# Side-chain replacements in a minibinder against a Burkholderiaceae lysozyme

The site on this Burkholderiaceae lysozyme poses a problem of mixed chemistry. Acidic side chains, an aromatic ring and flat patches of alanine and glycine lie together on a helical surface, beside a loop with exposed backbone. A binder has to cover the nonpolar parts while finding partners for the polar groups it shields from water.

Target sequence: MAVNNLIASQSCVDRIKATEELRLVGYLCPAGVPTDGWGHTGPEVRVGRQITLATAQANFDGDLYRKAEQPILNSVKVPLNQNQFDALVSLVFNIGAGNFASSTLLQKLNNRDYAGAAGQFLVWNKVRDPHTKQLVVSNGLSARRAAEKATFETAVA

Starting 66-residue minibinder: DIAEALSKLSEDLKASFKKAVKKFSKAKKKGKDILPPARRFFFLAADKNKDDAEVIKEIYEELLKQ

The predicted pose of the binder on its target:
């Protein structure tokens, strides 16, 4: 049974949406994948097809649940407050459930090392340089990870 | 259109979903932000009732269109 019974707050959702451009007409992402809405992919997505805002919203909510909320609720075995949950949702939505499942962050968190887990947000700040194929630090990801860490460390009022 | 989507649900889910849709629709008309509780209700239900998952998502989409 899951220890936590939490859902991402609207402020968390708004911040994630701010990092994803809304596209109501399907397009090919740089990796060649049909995409619409807020970064949504799936077998039903068609390049050039217009979707409604309601469809984009429902797809985002499903993606948020499946890609972030559910993995966190299933794998975190220690109590979280709302700010900690929101920070994890933002991180996991970005890095993926697979990376989270094998992360040092999750290991530390499940050992009740909340401070150590907070520090582990900062390590997820690299992108692959398309020319050198090397992982390099992204200033944008570094800033995002720092903000997520700060959210994780913010006391609930 | 939401009534049509509701009619596609398994019978044992219809009563609870009709009640939930009525509650969320009323709150939405009053200007409340229904998305946190509605996301939880609909996507948790879809996970627990996989045979109805596509219909449950359709109902959610219809609710958002209102």
């Amino acid at each position: 049974m899951a220890v936590n019974n939490l859902i991402a707050s609207q402020s968390c959702v708004d911040r994630i949406k701010a990092t994803e451009e809304l596209r109501l007409v399907g397009y090919l992402c740089p990796a060649g994948v049909p995409t619409d809405g807020w970064g949504h992919t799936g077998p039903e997505v068609r390049v050039g097809r217009q979707i409604t805002l309601a469809t984009a919203q429902a797809n985002f909510d499903g993606d948020l649940y499946r890609k972030a909320e559910q993995p966190i609720l299933n794998s975190v075995k220690v109590p979280l407050n709302q700010n900690q949950f929101d920070a994890l949702v933002s991180l996991v939505f970005n890095i993926g459930a697979g990376n989270f499942a094998s992360s040092t962050l999750l290991q530390k968190l499940n050992n009740r090392d909340y401070a150590g887990a907070a520090g582990q947000f900062l390590v997820w700040n690299k992108v692959r340089d398309p020319h050198t194929k090397q992982l390099v630090v992204s200033n944008g990801l570094s800033a995002r990870r720092a903000a997520e860490k700060a959210t994780f460390e913010t006391a609930v009022a | 259109d939401i009534a049509e989507a509701l009619s596609k649900l398994s019978e044992d889910l219809k009563a609870s979903f009709k009640k939930a849709v009525k509650k969320f629709s009323k709150a939405k008309k009053k200007g409340k932000d229904i998305l946190p509780p509605a996301r939880r209700f609909f996507f948790l239900a879809a996970d627990k009732n996989k045979d109805d998952a596509e219909v449950i998502k359709e109902i959610y989409e219809e609710l958002l269109k209102q």

All structures and binding effects described here were predicted by computation, and none was measured.

At the start, the binder's third helix presented R39, R40, F43 and D47 to the target's N-terminal loop and its helical stretch from D61 to Q70. The fourth helix laid K57, Y60, E61, L64 and K65 along target residues A54 to D61. Each step was built on and compared with the reference, the best design up to that point.

## Step 1: P36->M + R39->M

Binder P36 only grazed target I7 and Q10. Binder R39 formed a salt bridge with target E69, hydrogen-bonded to the A8 backbone and lay against D61 and L64. In the mutant P36->M + R39->M, predicted target binding was greatly diminished. No reliable complex emerged. Methionine cannot supply arginine's charge or hydrogen bonds, a plausible cause, although the two replacements were not separated.

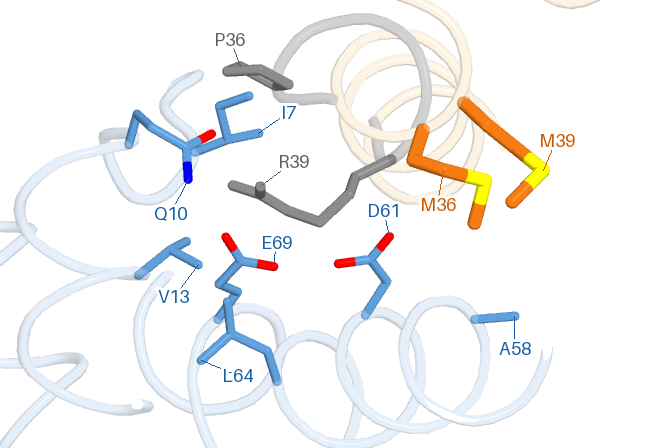
P36->M + R39->M near target I7, Q10, D61 and E69, with old side chains gray, new ones orange and target residues blue. Throughout, dashed lines are the polar contacts of just the one model drawn; a bond that most other predictions lack is treated as absent in the text.

## Step 2: K30->R + F43->R

Binder K30, in the second helix, had no lasting target contact, while F43 covered target D61, G62 and Y65. Introduced into this binder, the pair was a large setback for predicted binding. The binder's placement became uncertain. Glycine leaves a flat surface that probably suits a ring better than a charged chain, though K30->R may have contributed.

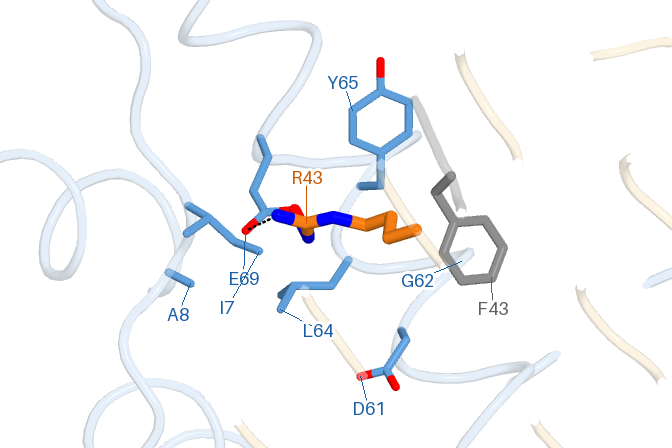
F43->R near target D61, G62 and Y65.

## Step 3: E61->W

Binder E61 rested on target A58. Per the model, E61->W probably lowered affinity for the target sharply. With no dependable structure, the cause was unclear, but the indole may have been too bulky to fit between the helices.

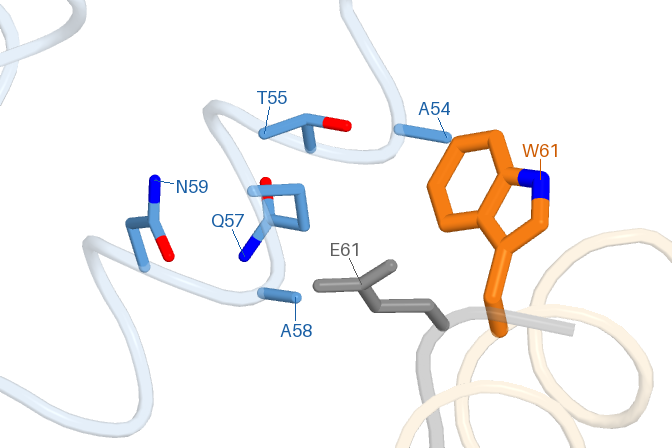
E61->W near target A54, T55 and A58.

## Step 4: R39->N

Binder R39 bridged the target's A8 backbone and E69. In the mutant R39->N, predicted binding was greatly diminished, and no convincing arrangement was found. Asparagine is short and neutral, so the binder probably lost a positive group that it needed in this acidic region.

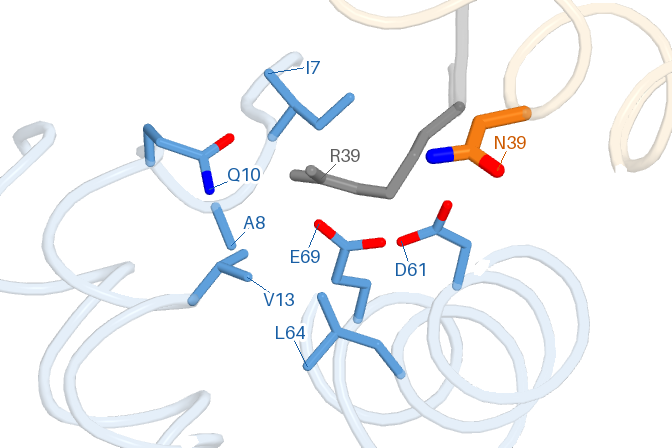
R39->N laid onto the earlier design's pose, near target A8, D61 and E69.

## Step 5: F43->H + D47->L

Binder F43 and D47 both touched target Y65, and D47 also hydrogen-bonded to Q70. Together, F43->H + D47->L were a setback for computed binding. The complex could not be modelled reliably. Histidine offers a smaller, more polar ring and leucine has no hydrogen-bonding side chain, so either could have been responsible.

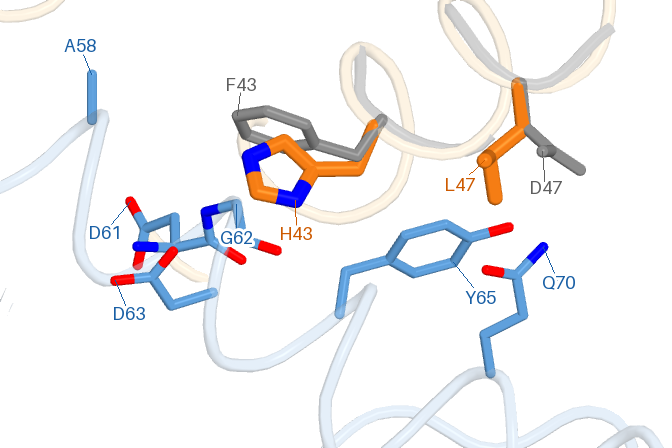
F43->H + D47->L laid onto the earlier design's pose, near target G62, Y65 and Q70.

## Step 6: R39->L + E61->P

Binder R39 paired with target E69, and binder E61 lay on A58. Per the model, R39->L + E61->P probably lowered affinity steeply. No trustworthy binding mode remained. Leucine removed the charge, and proline, lacking a backbone NH, may also have distorted the fourth helix.

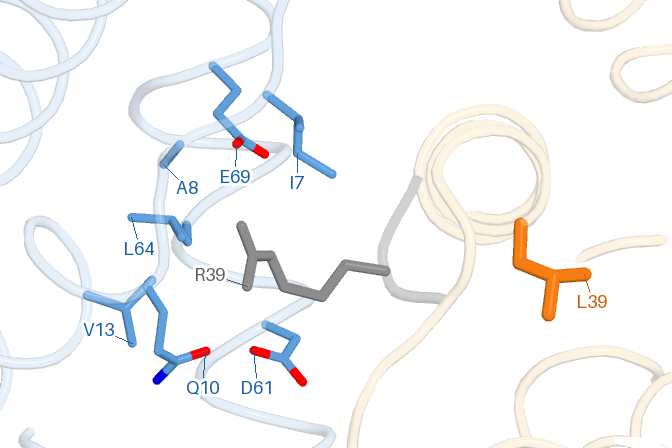
R39->L laid onto the earlier design's pose, near target A8, D61 and E69.

## Step 7: D47->R

Binder D47 met target Y65 and Q70. In the mutant D47->R, predicted binding was diminished, and the docking was left in doubt. Although the site carries acidic groups, this position faced neutral ones, and a short hydrogen-bond acceptor may have suited them better than a long cation.

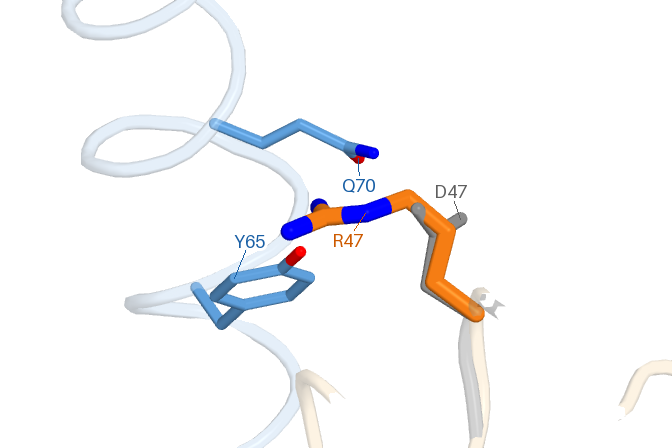
D47->R laid onto the earlier design's pose, near target Y65 and Q70.

## Step 8: L44->E

Binder L44, in the third helix, barely reached target Y65. Introduced into this binder, L44->E was a large improvement for predicted binding and became the reference.

E44 packed against Y65. Binder R40 gained contact with the same ring and a salt bridge to target E69, while binder E61 gained a hydrogen bond to target T55. Lying one helical turn from R40, the glutamate may have helped orient that arginine, so part of the benefit could have been indirect.

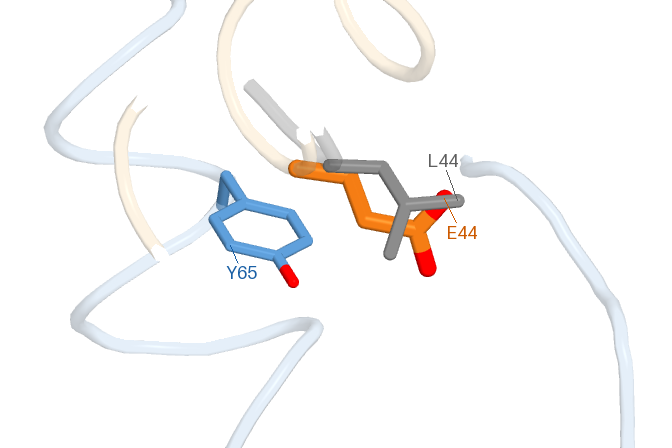
L44->E beside target Y65.

## Step 9: P36->R + R39->A

Binder P36 skimmed target I7, A8 and Q10, while R39 still held the A8 backbone and E69. Per the model, P36->R + R39->A probably boosted affinity, and both replacements were carried forward.

R36 took over the bonds to A8 and E69, added a salt bridge with target D61, and packed along I7, S9, Q10 and V13. A39 kept a contact with D61. Earlier replacements of R39 had removed the cation without supplying another. This pair moved it by one turn, which suggests that the site needed an arginine able to reach these partners from either position. Alanine may have made room, but neither replacement was tested alone.

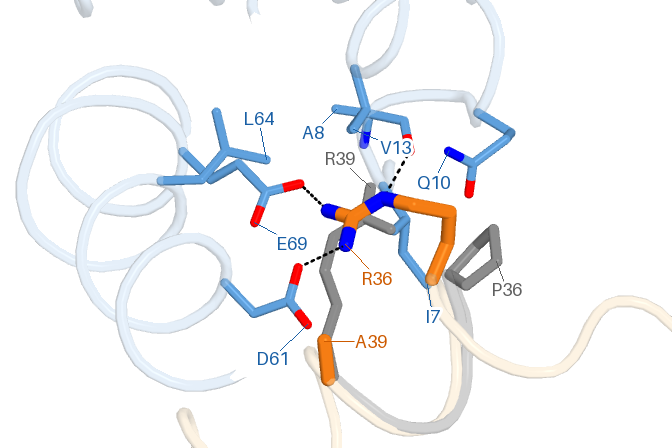
P36->R + R39->A near target A8, Q10, D61 and E69.

## Step 10: R40->A + K65->R

Binder R40 engaged the target's L6 backbone, I7, Y65 and E69, and binder K65 touched A54. In the mutant R40->A + K65->R, predicted binding was diminished.

A40 retained only I7, while R65 hydrogen-bonded to target T55. Binder D47 regained contact with target Y65, but E44 lost it, and R36 lost I7. The new hydrogen bond probably could not offset the loss of the R40 network.

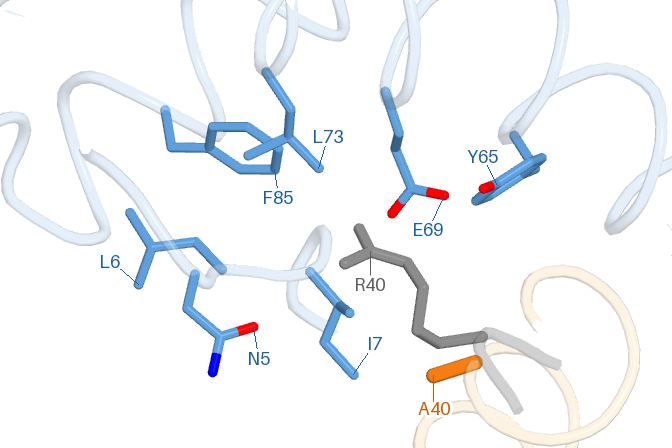
R40->A near target L6, I7, Y65 and E69.

## Step 11: E61->I + K65->A

Binder E61 lay on target T55 and A58, hydrogen-bonding to T55, and binder K65 rested on A54. Jointly, E61->I + K65->A were an improvement for predicted binding and entered the reference.

I61 covered A54, T55 and A58, while A65 only brushed A54. This methyl-rich patch plausibly suited a compact hydrophobic residue that lacked tryptophan's bulk and proline's backbone strain. Each replacement's share remained unknown.

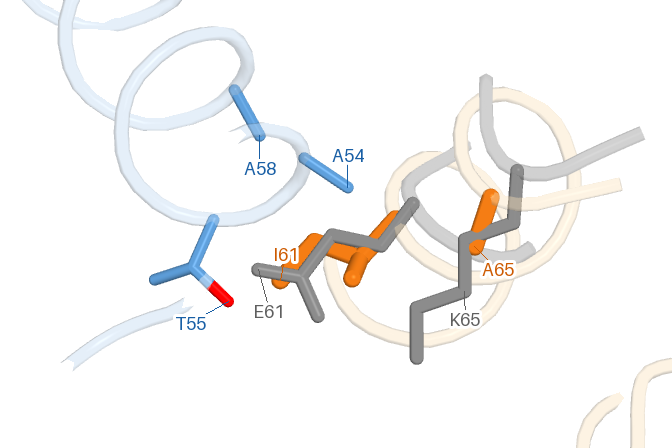
E61->I + K65->A against target A54, T55 and A58.

## Step 12: R40->Y + F43->W

Binder R40 linked the target's loop to E69, and F43 covered D61, G62 and Y65. Per the model, R40->Y + F43->W probably lowered affinity greatly.

Y40 packed on target I7, Y65 and E69 and hydrogen-bonded to Q70. W43 kept the phenylalanine's contacts and bonded to the A58 backbone. However, the salt bridge and L6 bond of R40 disappeared. Binder R36 lost I7, and D47 traded its Q70 bond for contact with Y65. The larger rings apparently did not repay these losses.

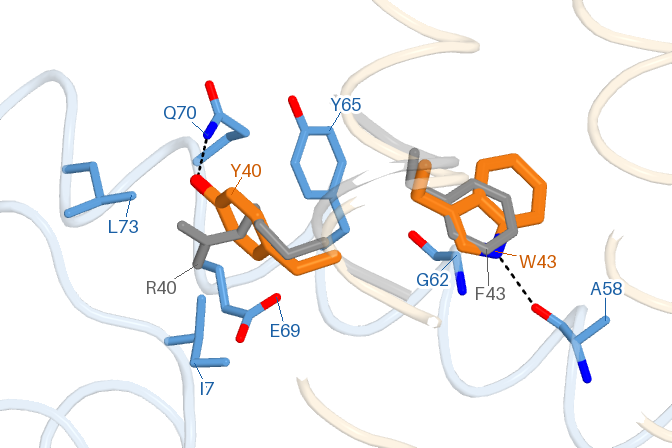
R40->Y + F43->W near target I7, A58, Y65, E69 and Q70.

## Step 13: R36->Y + L64->E

Binder R36 paired with target D61 and E69, and binder L64 covered A54, Q57 and A58. In the mutant R36->Y + L64->E, computed binding was diminished.

Y36 packed widely and hydrogen-bonded to target Q10 and E69, but both salt bridges were gone. E64 lost A58 and brought its negative charge close to target D61. Nearby contacts also shifted, with binder L35 moving from target Q57 to Q10. Both replacements likely worsened the charge match with this acidic surface.

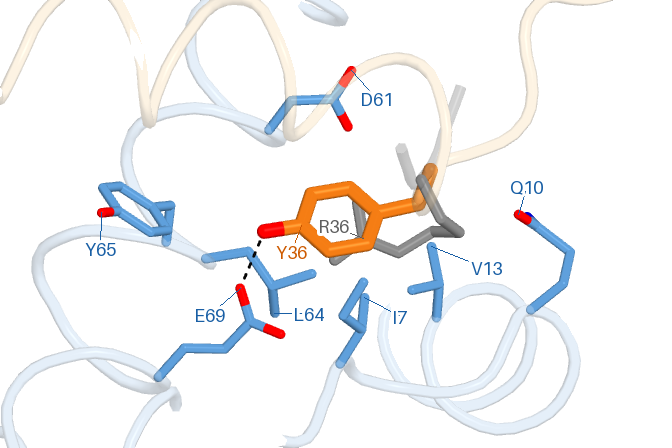
R36->Y near target I7, Q10, D61 and E69.

## Step 14: F43->Q + Y60->A

Binder F43 lay over target G62 and its neighbors, while Y60 packed on A58 and D61 and hydrogen-bonded to D61. Removing both rings was a large setback for predicted binding. The model no longer settled on a complex, perhaps because much of the central packing had gone.

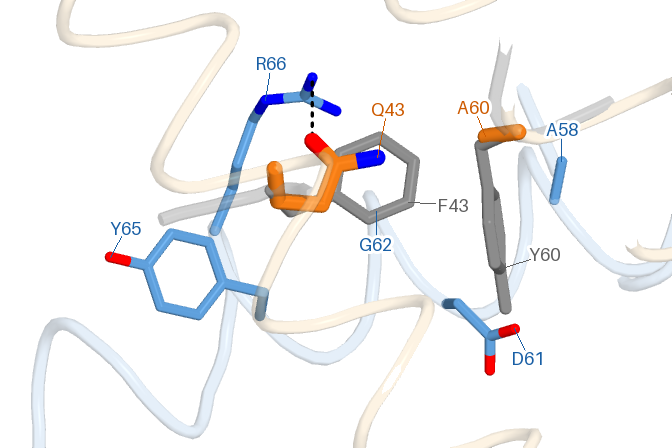
F43->Q + Y60->A near target A58, D61, G62 and Y65.

## Step 15: L35->I

Binder L35, in the third helix, leaned on target Q57. Per the model, L35->I probably did not alter affinity appreciably, and leucine was kept. I35 made only glancing contact with target Q57 and D61, suggesting that the exact shape mattered little here.

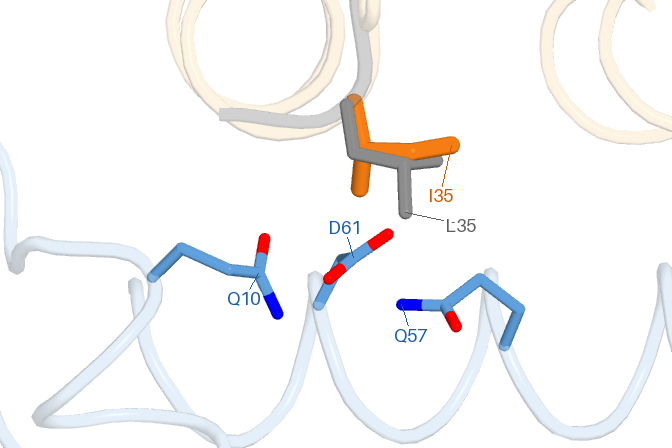
L35->I near target Q10, Q57 and D61.

## Step 16: L35->N + Y60->K

Binder L35 touched target Q57, and Y60 engaged A58 and D61. In the mutant L35->N + Y60->K, predicted binding was greatly diminished, leaving no credible docked structure. Lysine could in principle pair with D61, but it lacks tyrosine's flat packing surface. The polar N35 may also have cost something.

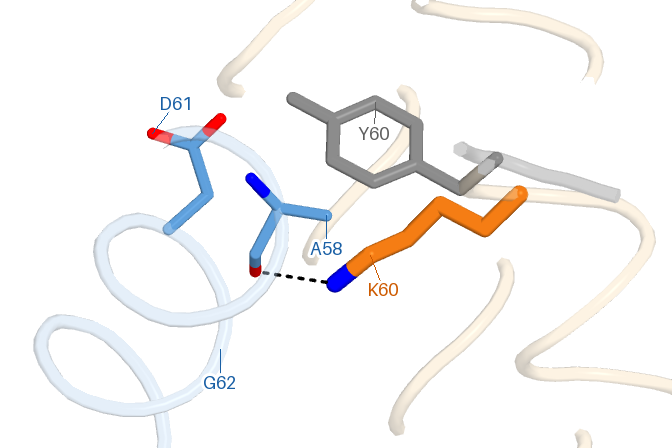
Y60->K near target A58, D61 and G62.

## Step 17: P37->S

Binder P37, in the third helix, had no persistent target contact. Introduced into this binder, P37->S was an essentially neutral change for predicted binding and was not retained. S37 just reached target I7, consistent with a peripheral position.

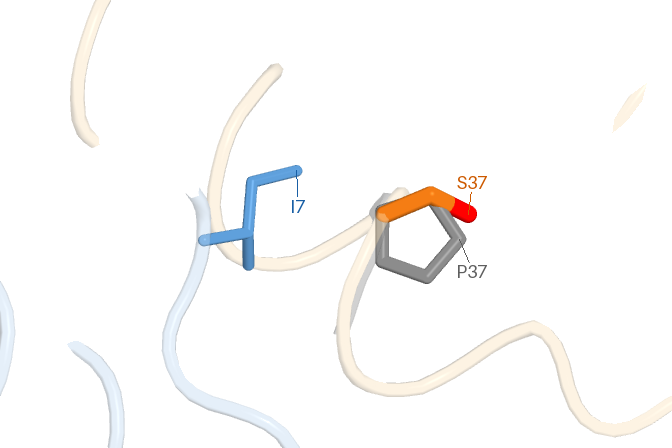
P37->S beside target I7.

## Step 18: Y60->E + A65->L

Binder Y60 hydrogen-bonded to target D61, and binder A65 lightly touched A54. Per the model, Y60->E + A65->L probably lowered affinity severely. No well-defined complex resulted. Glutamate would have removed the ring and faced another acid, although a penalty from leucine could not be excluded.

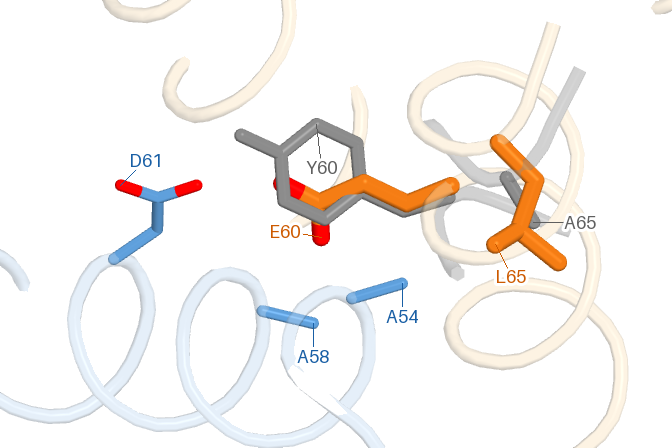
Y60->E + A65->L near target A54, A58 and D61.

## The resulting design

The best design came from step 11 and carried P36->R + R39->A + L44->E + E61->I + K65->A. It was predicted to bind far better than the start, with a confidently modelled interface.

Final sequence: DIAEALSKLSEDLKASFKKAVKKFSKAKKKGKDILRPAARFFFEAADKNKDDAEVIKEIYIELLAQ

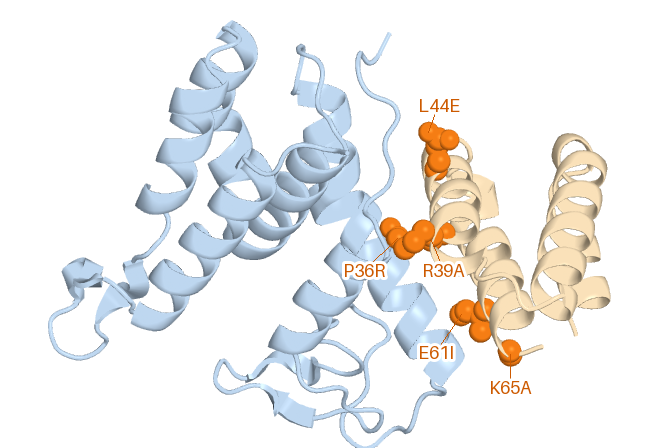
The whole final complex, with the target pale blue, the binder pale orange and side chains that differ from the start as orange spheres.

## What this target wants from a binder

The predictions favored two arginines reaching both the target's acids and its loop backbone. Binder R36, accompanied by a small A39, served D61, E69 and A8, while R40 served E69 and L6. Around target Y65 and Q70, the preferred binder residues were acidic, E44 and D47.

For packing, the predictions favored binder F43 over target G62 and Y60 against target A58 and D61, although these rings were only ever replaced in paired edits. Aliphatic binder I61 and L64, beside a small A65, suited the target's A54 to A58 patch. Binder K57 hydrogen-bonded to target N59 but was never varied, and positions 35 and 37 tolerated modest changes.

The predictions argued against removing an interface arginine without supplying another, placing acids near target D61, and putting arginine at binder position 47 or tryptophan at 61. Larger rings and fresh contacts did not appear to compensate for lost salt bridges.